# Substitution by substitution: a nanobody against a Parcubacteria protein

The target is a polymerase beta nucleotidyltransferase domain-containing protein from the Parcubacteria group.

Target sequence: MIEEQYLTKLKSLIEQKIGKEPVKIFIYGSSLERDNFRDIDLGIEGQLSARQISELREYFEESTFPYQIDIIDFNQVSPDFKKEVLNSKMLWIKN

Starting nanobody, numbered sequentially along the chain: QVQLQESGGGLVQAGGSLRLSCAASERNLSTFTMGWFRQGPGKEREFAAAIRWSGGSTYYADSVKGRFTISRDNDKNTVYLQMNSLKPDDTAVYYCAASYLSFELMEKYPGEIDYWGQGTQVTVSS

A model of the two together, with the target as the first chain:
């Protein structure tokens, strides 16, 4: 599972880039369930454009954060996938 | 938009090798996971291999691990699948895929994959 120090750093990086945007961001997937995770999966809900999402992806790609951050726009996923994720273990990091 | 074009399929005898290529139209692939799926006769499309474009880490289905190798060439925006020790059960249409999903999500939720190629046929004779 994600250590608290990395969770705090991730929240800070998100705040720096999109802290003013009225969007919700959460962690889901294996980084919340086991120690041997490879990626941190982030879901975004709210009013971000495709351009803003692309810029956020590049921001993390260029950062020194030690994990790969996989950003998914939950406005663009299938209803079944969204339902399954929202009924699973999640951690909200921006509300 | 990303367009994907596979090539390199064909007929090969069991025990043989083939190398598939997937050329991508996107200039910057650094945020993508690229992958190969396959669909055998009468079967569902199934995951075979994936590579994280940035850093080049790889992930394989158990059925191909040790026999298949996925790689990429940054200069050509191309992903490769080297297939060795081919078996008749490897007969399938092979599809290139590109997505923002992690390895596990790509394998578990192929319906969420953003971009697919047209497919290239691989036939392994006994």
């Amino acid at each position: 599972m994600i250590e608290e120090q990395y969770l705090t750093k991730l929240k800070s990086l998100i705040e720096q880039k999109i802290g003013k945007e009225p969007v919700k961001i959460f962690i889901y997937g294996s980084s919340l369930e086991r120690d041997n995770f490879r990626d941190i999966d982030l879901g975004i809900e709210g009013q971000l454009s495709a351009r803003q999402i692309s810029e956020l992806r590049e921001y993390f790609e260029e950062s020194t954060f030690p994990y790969q951050i996989d950003i998914i726009d939950f406005n663009q996923v299938s209803p079944d996938f969204k339902k399954e994720v929202l009924n699973s273990k999640m951690l909200w990091i921006k509300n | 938009q990303v367009q994907l074009q596979e090539s390199g399929g064909g007929l090969v005898q069991a025990g043989g090798s083939l190398r598939l290529s997937c050329a991508a139209s996107e200039r910057n692939l650094s945020t993508f996971t690229m992958g190969w799926f396959r669909q055998g006769p009468g079967k569902e499309r199934e995951f075979a291999a994936a590579i994280r474009w940035s850093g080049g880490s790889t992930y394989y289905a158990d059925s191909v691990k040790g026999r298949f190798t996925i790689s990429r060439d940054n200069d050509k925006n191309t992903v490769y699948l080297q297939m060795n020790s081919l078996k008749p059960d490897d007969t399938a249409v092979y599809y290139c895929a590109a997505s923002y999903l992690s390895f596990e999500l790509m394998e578990k939720y192929p319906g969420e994959i953003d971009y697919w190629g047209q497919g290239t046929q691989v036939t392994v004779s006994s």

All structures and binding outcomes here are computed predictions, and none comes from an assay.

## Trial 1: Y109R

Y109R is predicted to be strongly unfavorable for binding. In the starting design, our first template, CDR3's Tyr109 rests against the target's Phe81 and Glu84 and hydrogen-bonds to the latter. The variant cannot be placed reliably on the target. Arginine could in principle pair with glutamate, so the loss suggests that the aromatic ring matters.

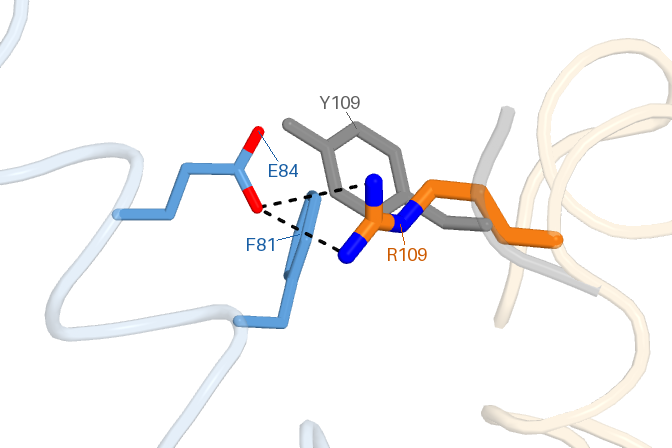
Y109R beside the target's Phe81 and Glu84, with the old side chain gray, the new one orange and target residues blue. Throughout, dashed lines are the polar contacts of just the one model drawn; the description keeps to bonds found in a majority of the models.

## Trial 2: S54W and E112N

The predicted verdict on S54W with E112N is a badly impaired binder. CDR2's Ser54 hydrogen-bonds to the target's Glu61, while CDR3's Glu112 touches Phe81 and bonds to both the backbone and side chain of Ser78. No convincing complex forms. Tryptophan may be too bulky or asparagine too short, but their effects cannot be separated.

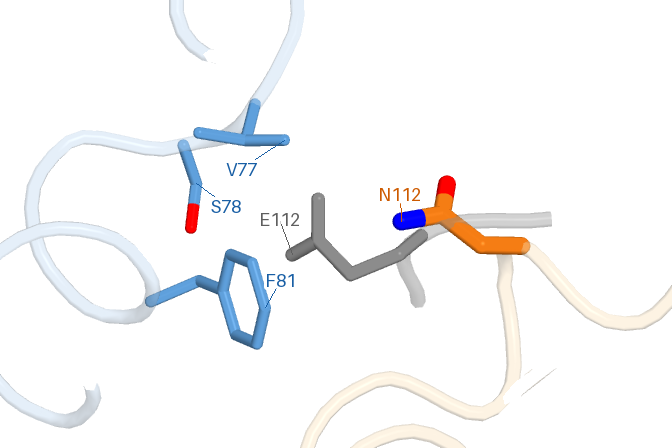
E112N with the target's Val77, Ser78 and Phe81.

## Trial 3: S30L and S102K

S30L and S102K together make the modelled binder less sticky. The binder's Ser30, in CDR1, only grazes the target's Glu61, whereas CDR3's Ser102 lies against Asp39 and hydrogen-bonds to Asp41. The variant's position is uncertain. Losing that short hydrogen bond is a plausible cause, though leucine may contribute.

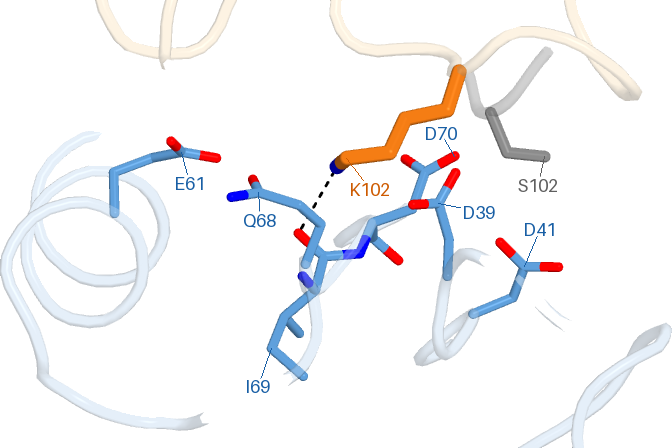
S102K among the target's Asp39, Asp41, Gln68 and Asp70.

## Trial 4: R52T and E104H

Should the binder carry R52T and E104H, its predicted affinity falls sharply. CDR2's Arg52 forms salt bridges with the target's Asp39 and Asp70, and CDR3's Glu104 forms one with Arg34 while hydrogen-bonding to the target's Ser30. No dependable arrangement emerges. Both substitutions remove a charge with a partner across the interface, so either could be responsible.

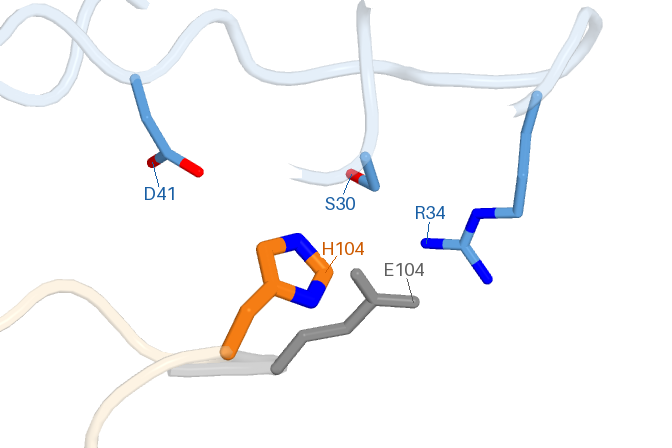
E104H near the target's Ser30, Arg34 and Asp41.

## Trial 5: L105M

Once L105M is in the sequence, computed affinity is higher. In CDR3, methionine leans on the target's Tyr28 just as leucine does. Nearby, the binder's Ser102 gains contact with Asp70, although its Glu104 now sits close to the similarly charged Asp41. A flexible, unbranched side chain may let the loop settle better. This variant becomes the template.

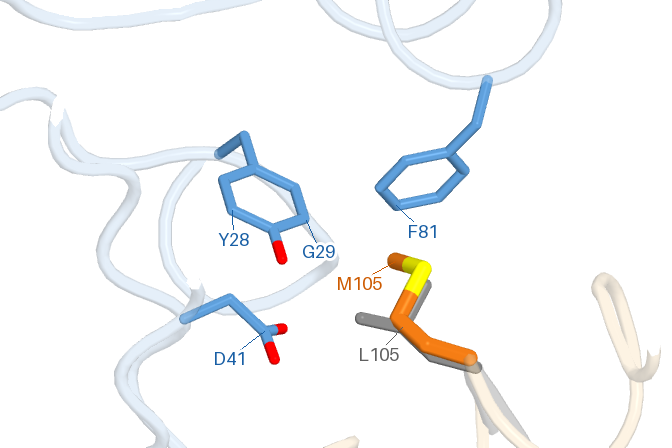
L105M with the target's Tyr28, Gly29, Asp41 and Phe81.

## Trial 6: S30R

Of the template and the S30R variant, the better predicted binder is the variant. Where the binder's serine merely brushes Glu61, arginine forms salt bridges with Glu58 and Glu62 on a target helix. The binder's Met105 also picks up contact with Asp41. A long polar side chain seems to suit this acidic patch, though the gain need not come from charge itself. S30R is kept.

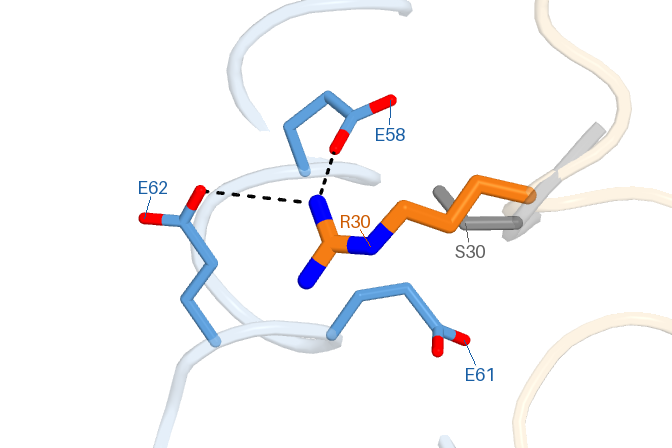
S30R facing the target's Glu58, Glu61 and Glu62.

## Trial 7: Y109R

On the updated template, Y109R is highly unfavorable for predicted binding. Tyr109 still meets the target's Phe81 and hydrogen-bonds to Glu84, and arginine again leaves the complex poorly defined. The site appears to value a ring and hydroxyl over an opposite charge.

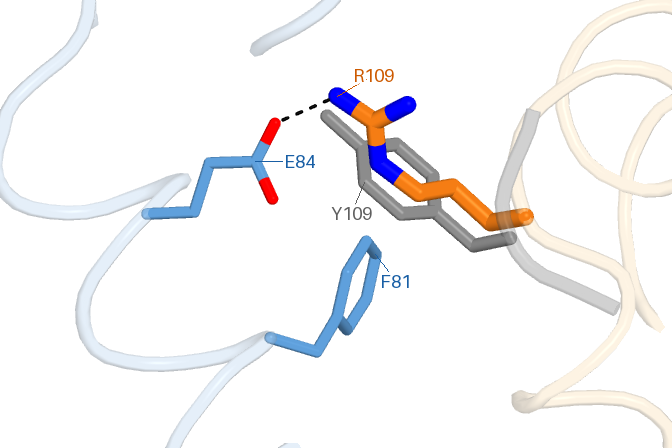
Y109R alongside the target's Phe81 and Glu84.

## Trial 8: R52N

For R52N, the computed verdict is a much weaker binder. In this template, Arg52 forms salt bridges with the target's Glu61 and Asp70 and lies against Gln68. With asparagine, the binder finds no clear placement, probably because a short, neutral side chain cannot span the two acidic groups.

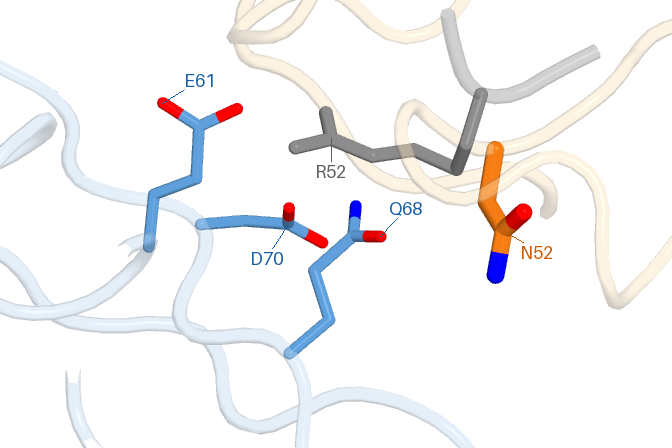
R52N with the target's Glu61, Gln68 and Asp70.

## Trial 9: Y59E and S102T

Y59E and S102T leave the binder far less sticky in the prediction. CDR2's Tyr59 makes only glancing contact with the target's Arg38, while Ser102 nestles against Asp39 and Asp70 and bonds to Asp41. The variant has no trustworthy binding geometry. Threonine keeps the hydroxyl but adds a methyl that may crowd the site; Y59E could also be to blame.

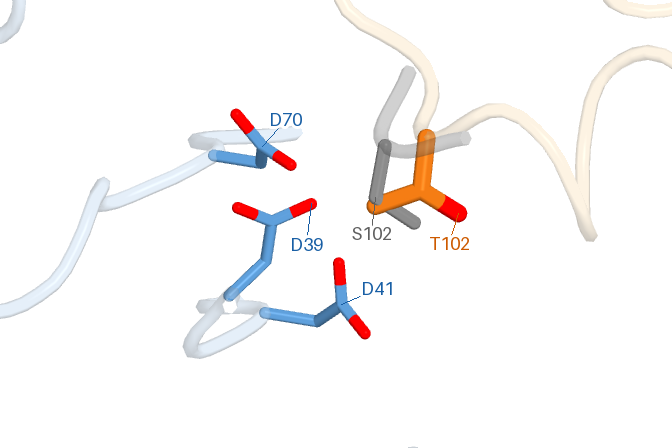
S102T among the target's Asp39, Asp41 and Asp70.

## Trial 10: S102R

If the binder carries S102R, its expected affinity drops steeply. The target's three aspartates around Ser102 look inviting for a positive charge, yet with arginine the model cannot settle on a complex. Limited room is a likely explanation, consistent with the earlier lysine and threonine variants.

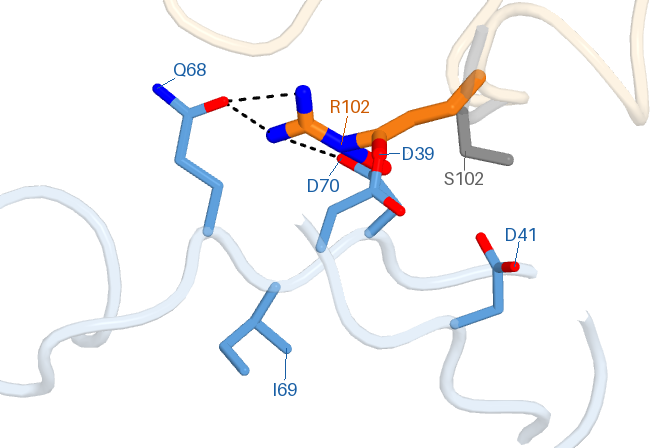
S102R with the target's Asp39, Asp41, Gln68 and Asp70.

## Trial 11: R52S and S102N

With R52S and S102N in place, predicted affinity is much lower. Serine gives up the charge that Arg52 offers the target's Glu61 and Asp70, and asparagine enlarges the side chain beside Asp41. The binder's placement becomes unreliable, and either substitution might be enough to cause that.

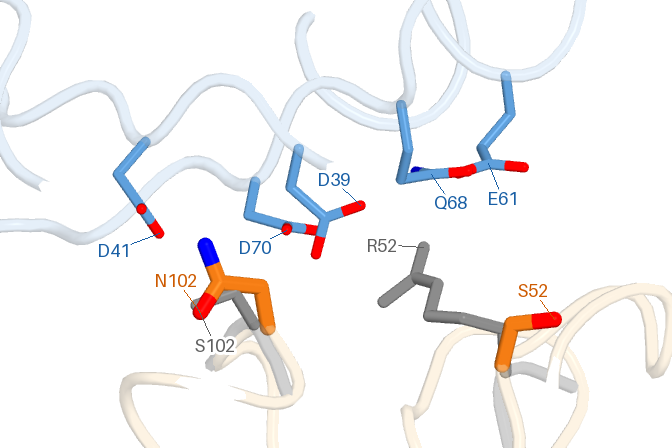
S102N and R52S, with the variant laid onto the template's pose, near the target's Asp39, Asp41, Glu61 and Asp70.

## Trial 12: R52L

Between the template and the R52L variant, the template is by far the better predicted binder. Leucine offers hydrocarbon packing but cannot form salt bridges with the target's Glu61 and Asp70, and no credible complex results. Together with the threonine, asparagine and serine variants, this points to a need for both reach and positive charge.

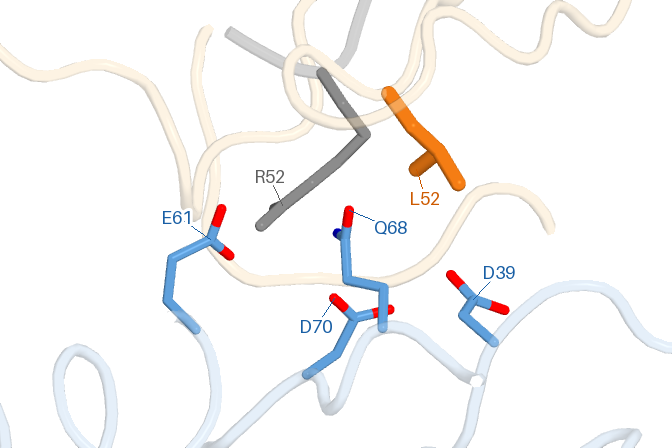
R52L with the target's Asp39, Glu61, Gln68 and Asp70.

## Trial 13: F32Y and Y100H

F32Y with Y100H is favorable for modelled binding. In CDR3, His100 keeps tyrosine's packing against the target's Arg57 and adds a hydrogen bond to it. The binder's Arg52 also regains its salt bridge with Asp39. CDR1's position 32 has no lasting target contact before or after. The new hydrogen bond is an appealing explanation, but neither substitution is tested alone. Both enter the template.

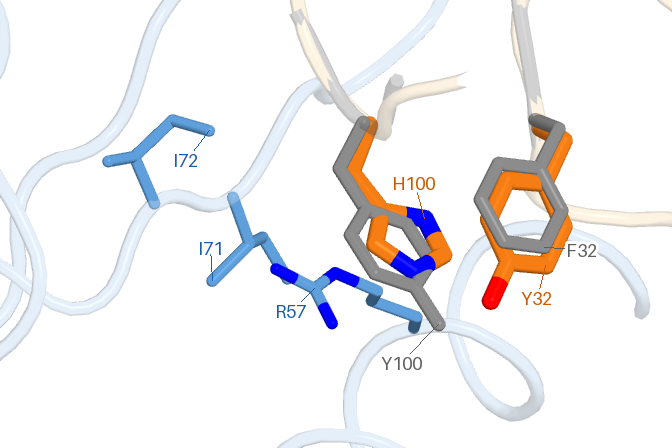
Y100H and F32Y, with the target's Arg57, Ile71 and Ile72.

## Trial 14: H100Y and L101V

The prediction for H100Y with L101V is a severely impaired binder. In the template, His100 bonds to the target's Arg57 and its CDR3 neighbor Leu101 rests on Ile72. The variant cannot be positioned with confidence. Earlier templates accommodate Tyr100, so suspicion falls on valine being too short, although this pair cannot establish that.

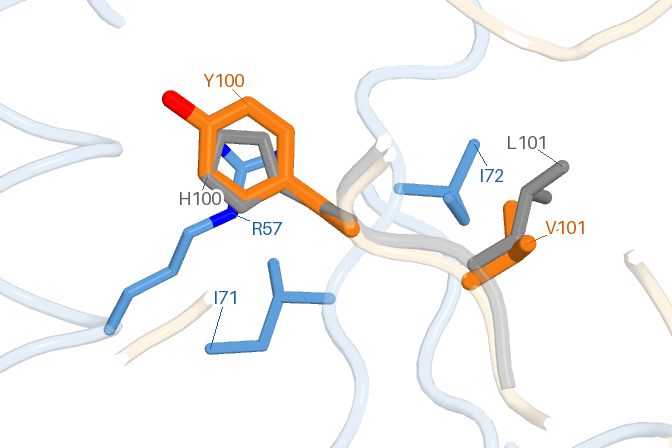
H100Y and L101V near the target's Arg57, Ile71 and Ile72.

## Trial 15: T33I and S99T

T33I and S99T make the binder stickier in the model. Neither position, in CDR1 and CDR3 respectively, touches the target consistently before or after, so contacts do not explain the gain. The slightly larger side chains might support the loops from within. Both are carried forward.

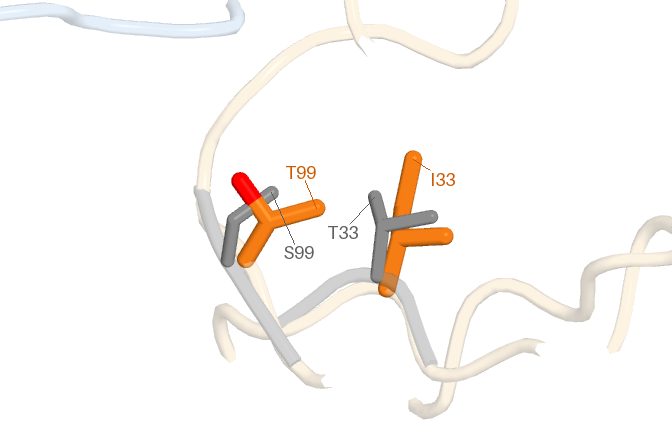
Close-up of T33I and S99T, with no target residue near enough to be drawn.

## Trial 16: R30N

Should the binder carry R30N, its predicted affinity holds about steady. Arg30 forms salt bridges with the target's Glu58 and Glu62 and packs against Glu61 and Glu62, whereas asparagine only skims Glu58 and Glu61. Those salt bridges therefore seem dispensable in this template, and charge alone may not explain the earlier S30R gain. The template keeps Arg30.

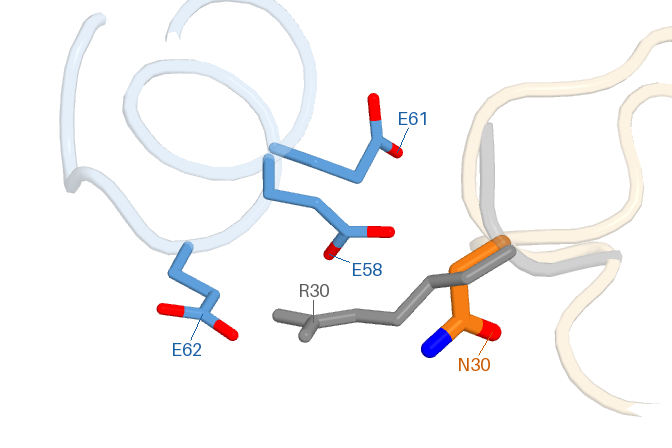
R30N opposite the target's Glu58, Glu61 and Glu62.

## The best design

The best design is the template from trial 15, carrying S30R, F32Y, T33I, S99T, Y100H and L105M. It has a confidently modelled interface and is predicted to bind far better than the starting nanobody.

Final sequence: QVQLQESGGGLVQAGGSLRLSCAASERNLRTYIMGWFRQGPGKEREFAAAIRWSGGSTYYADSVKGRFTISRDNDKNTVYLQMNSLKPDDTAVYYCAATHLSFEMMEKYPGEIDYWGQGTQVTVSS

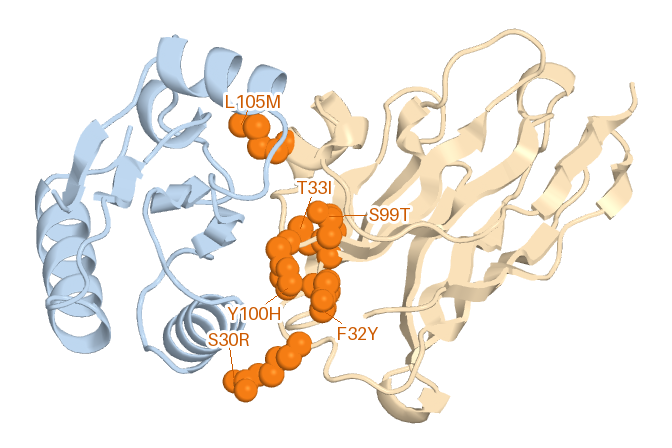
The final complex, with the target pale blue, the binder pale orange and side chains that differ from the start as orange spheres.

## What this target wants

The predictions most clearly favor three binder residues: long, positive Arg52 reaching the target's Asp39 and Asp70; small Ser102 hydrogen-bonding to Asp41; and aromatic Tyr109 meeting Phe81 and Glu84. They also prefer methionine to leucine at binder position 105, against the target's Tyr28. At binder position 30, arginine beats serine, but asparagine does about as well in the final template.

Evidence from paired substitutions is less certain. It favors His100 by the target's Arg57 and Leu101 against Ile72, along with the polar contacts of the binder's Ser54, Glu104 and Glu112. The binder's Tyr32, Ile33 and Thr99 belong to improved variants despite making no steady target contact.

The predictions argue against shorter, neutral residues at binder position 52, larger ones at 102 and arginine at 109. Acidic target residues nearby are not reason enough to add a positive charge: the side chain also has to fit.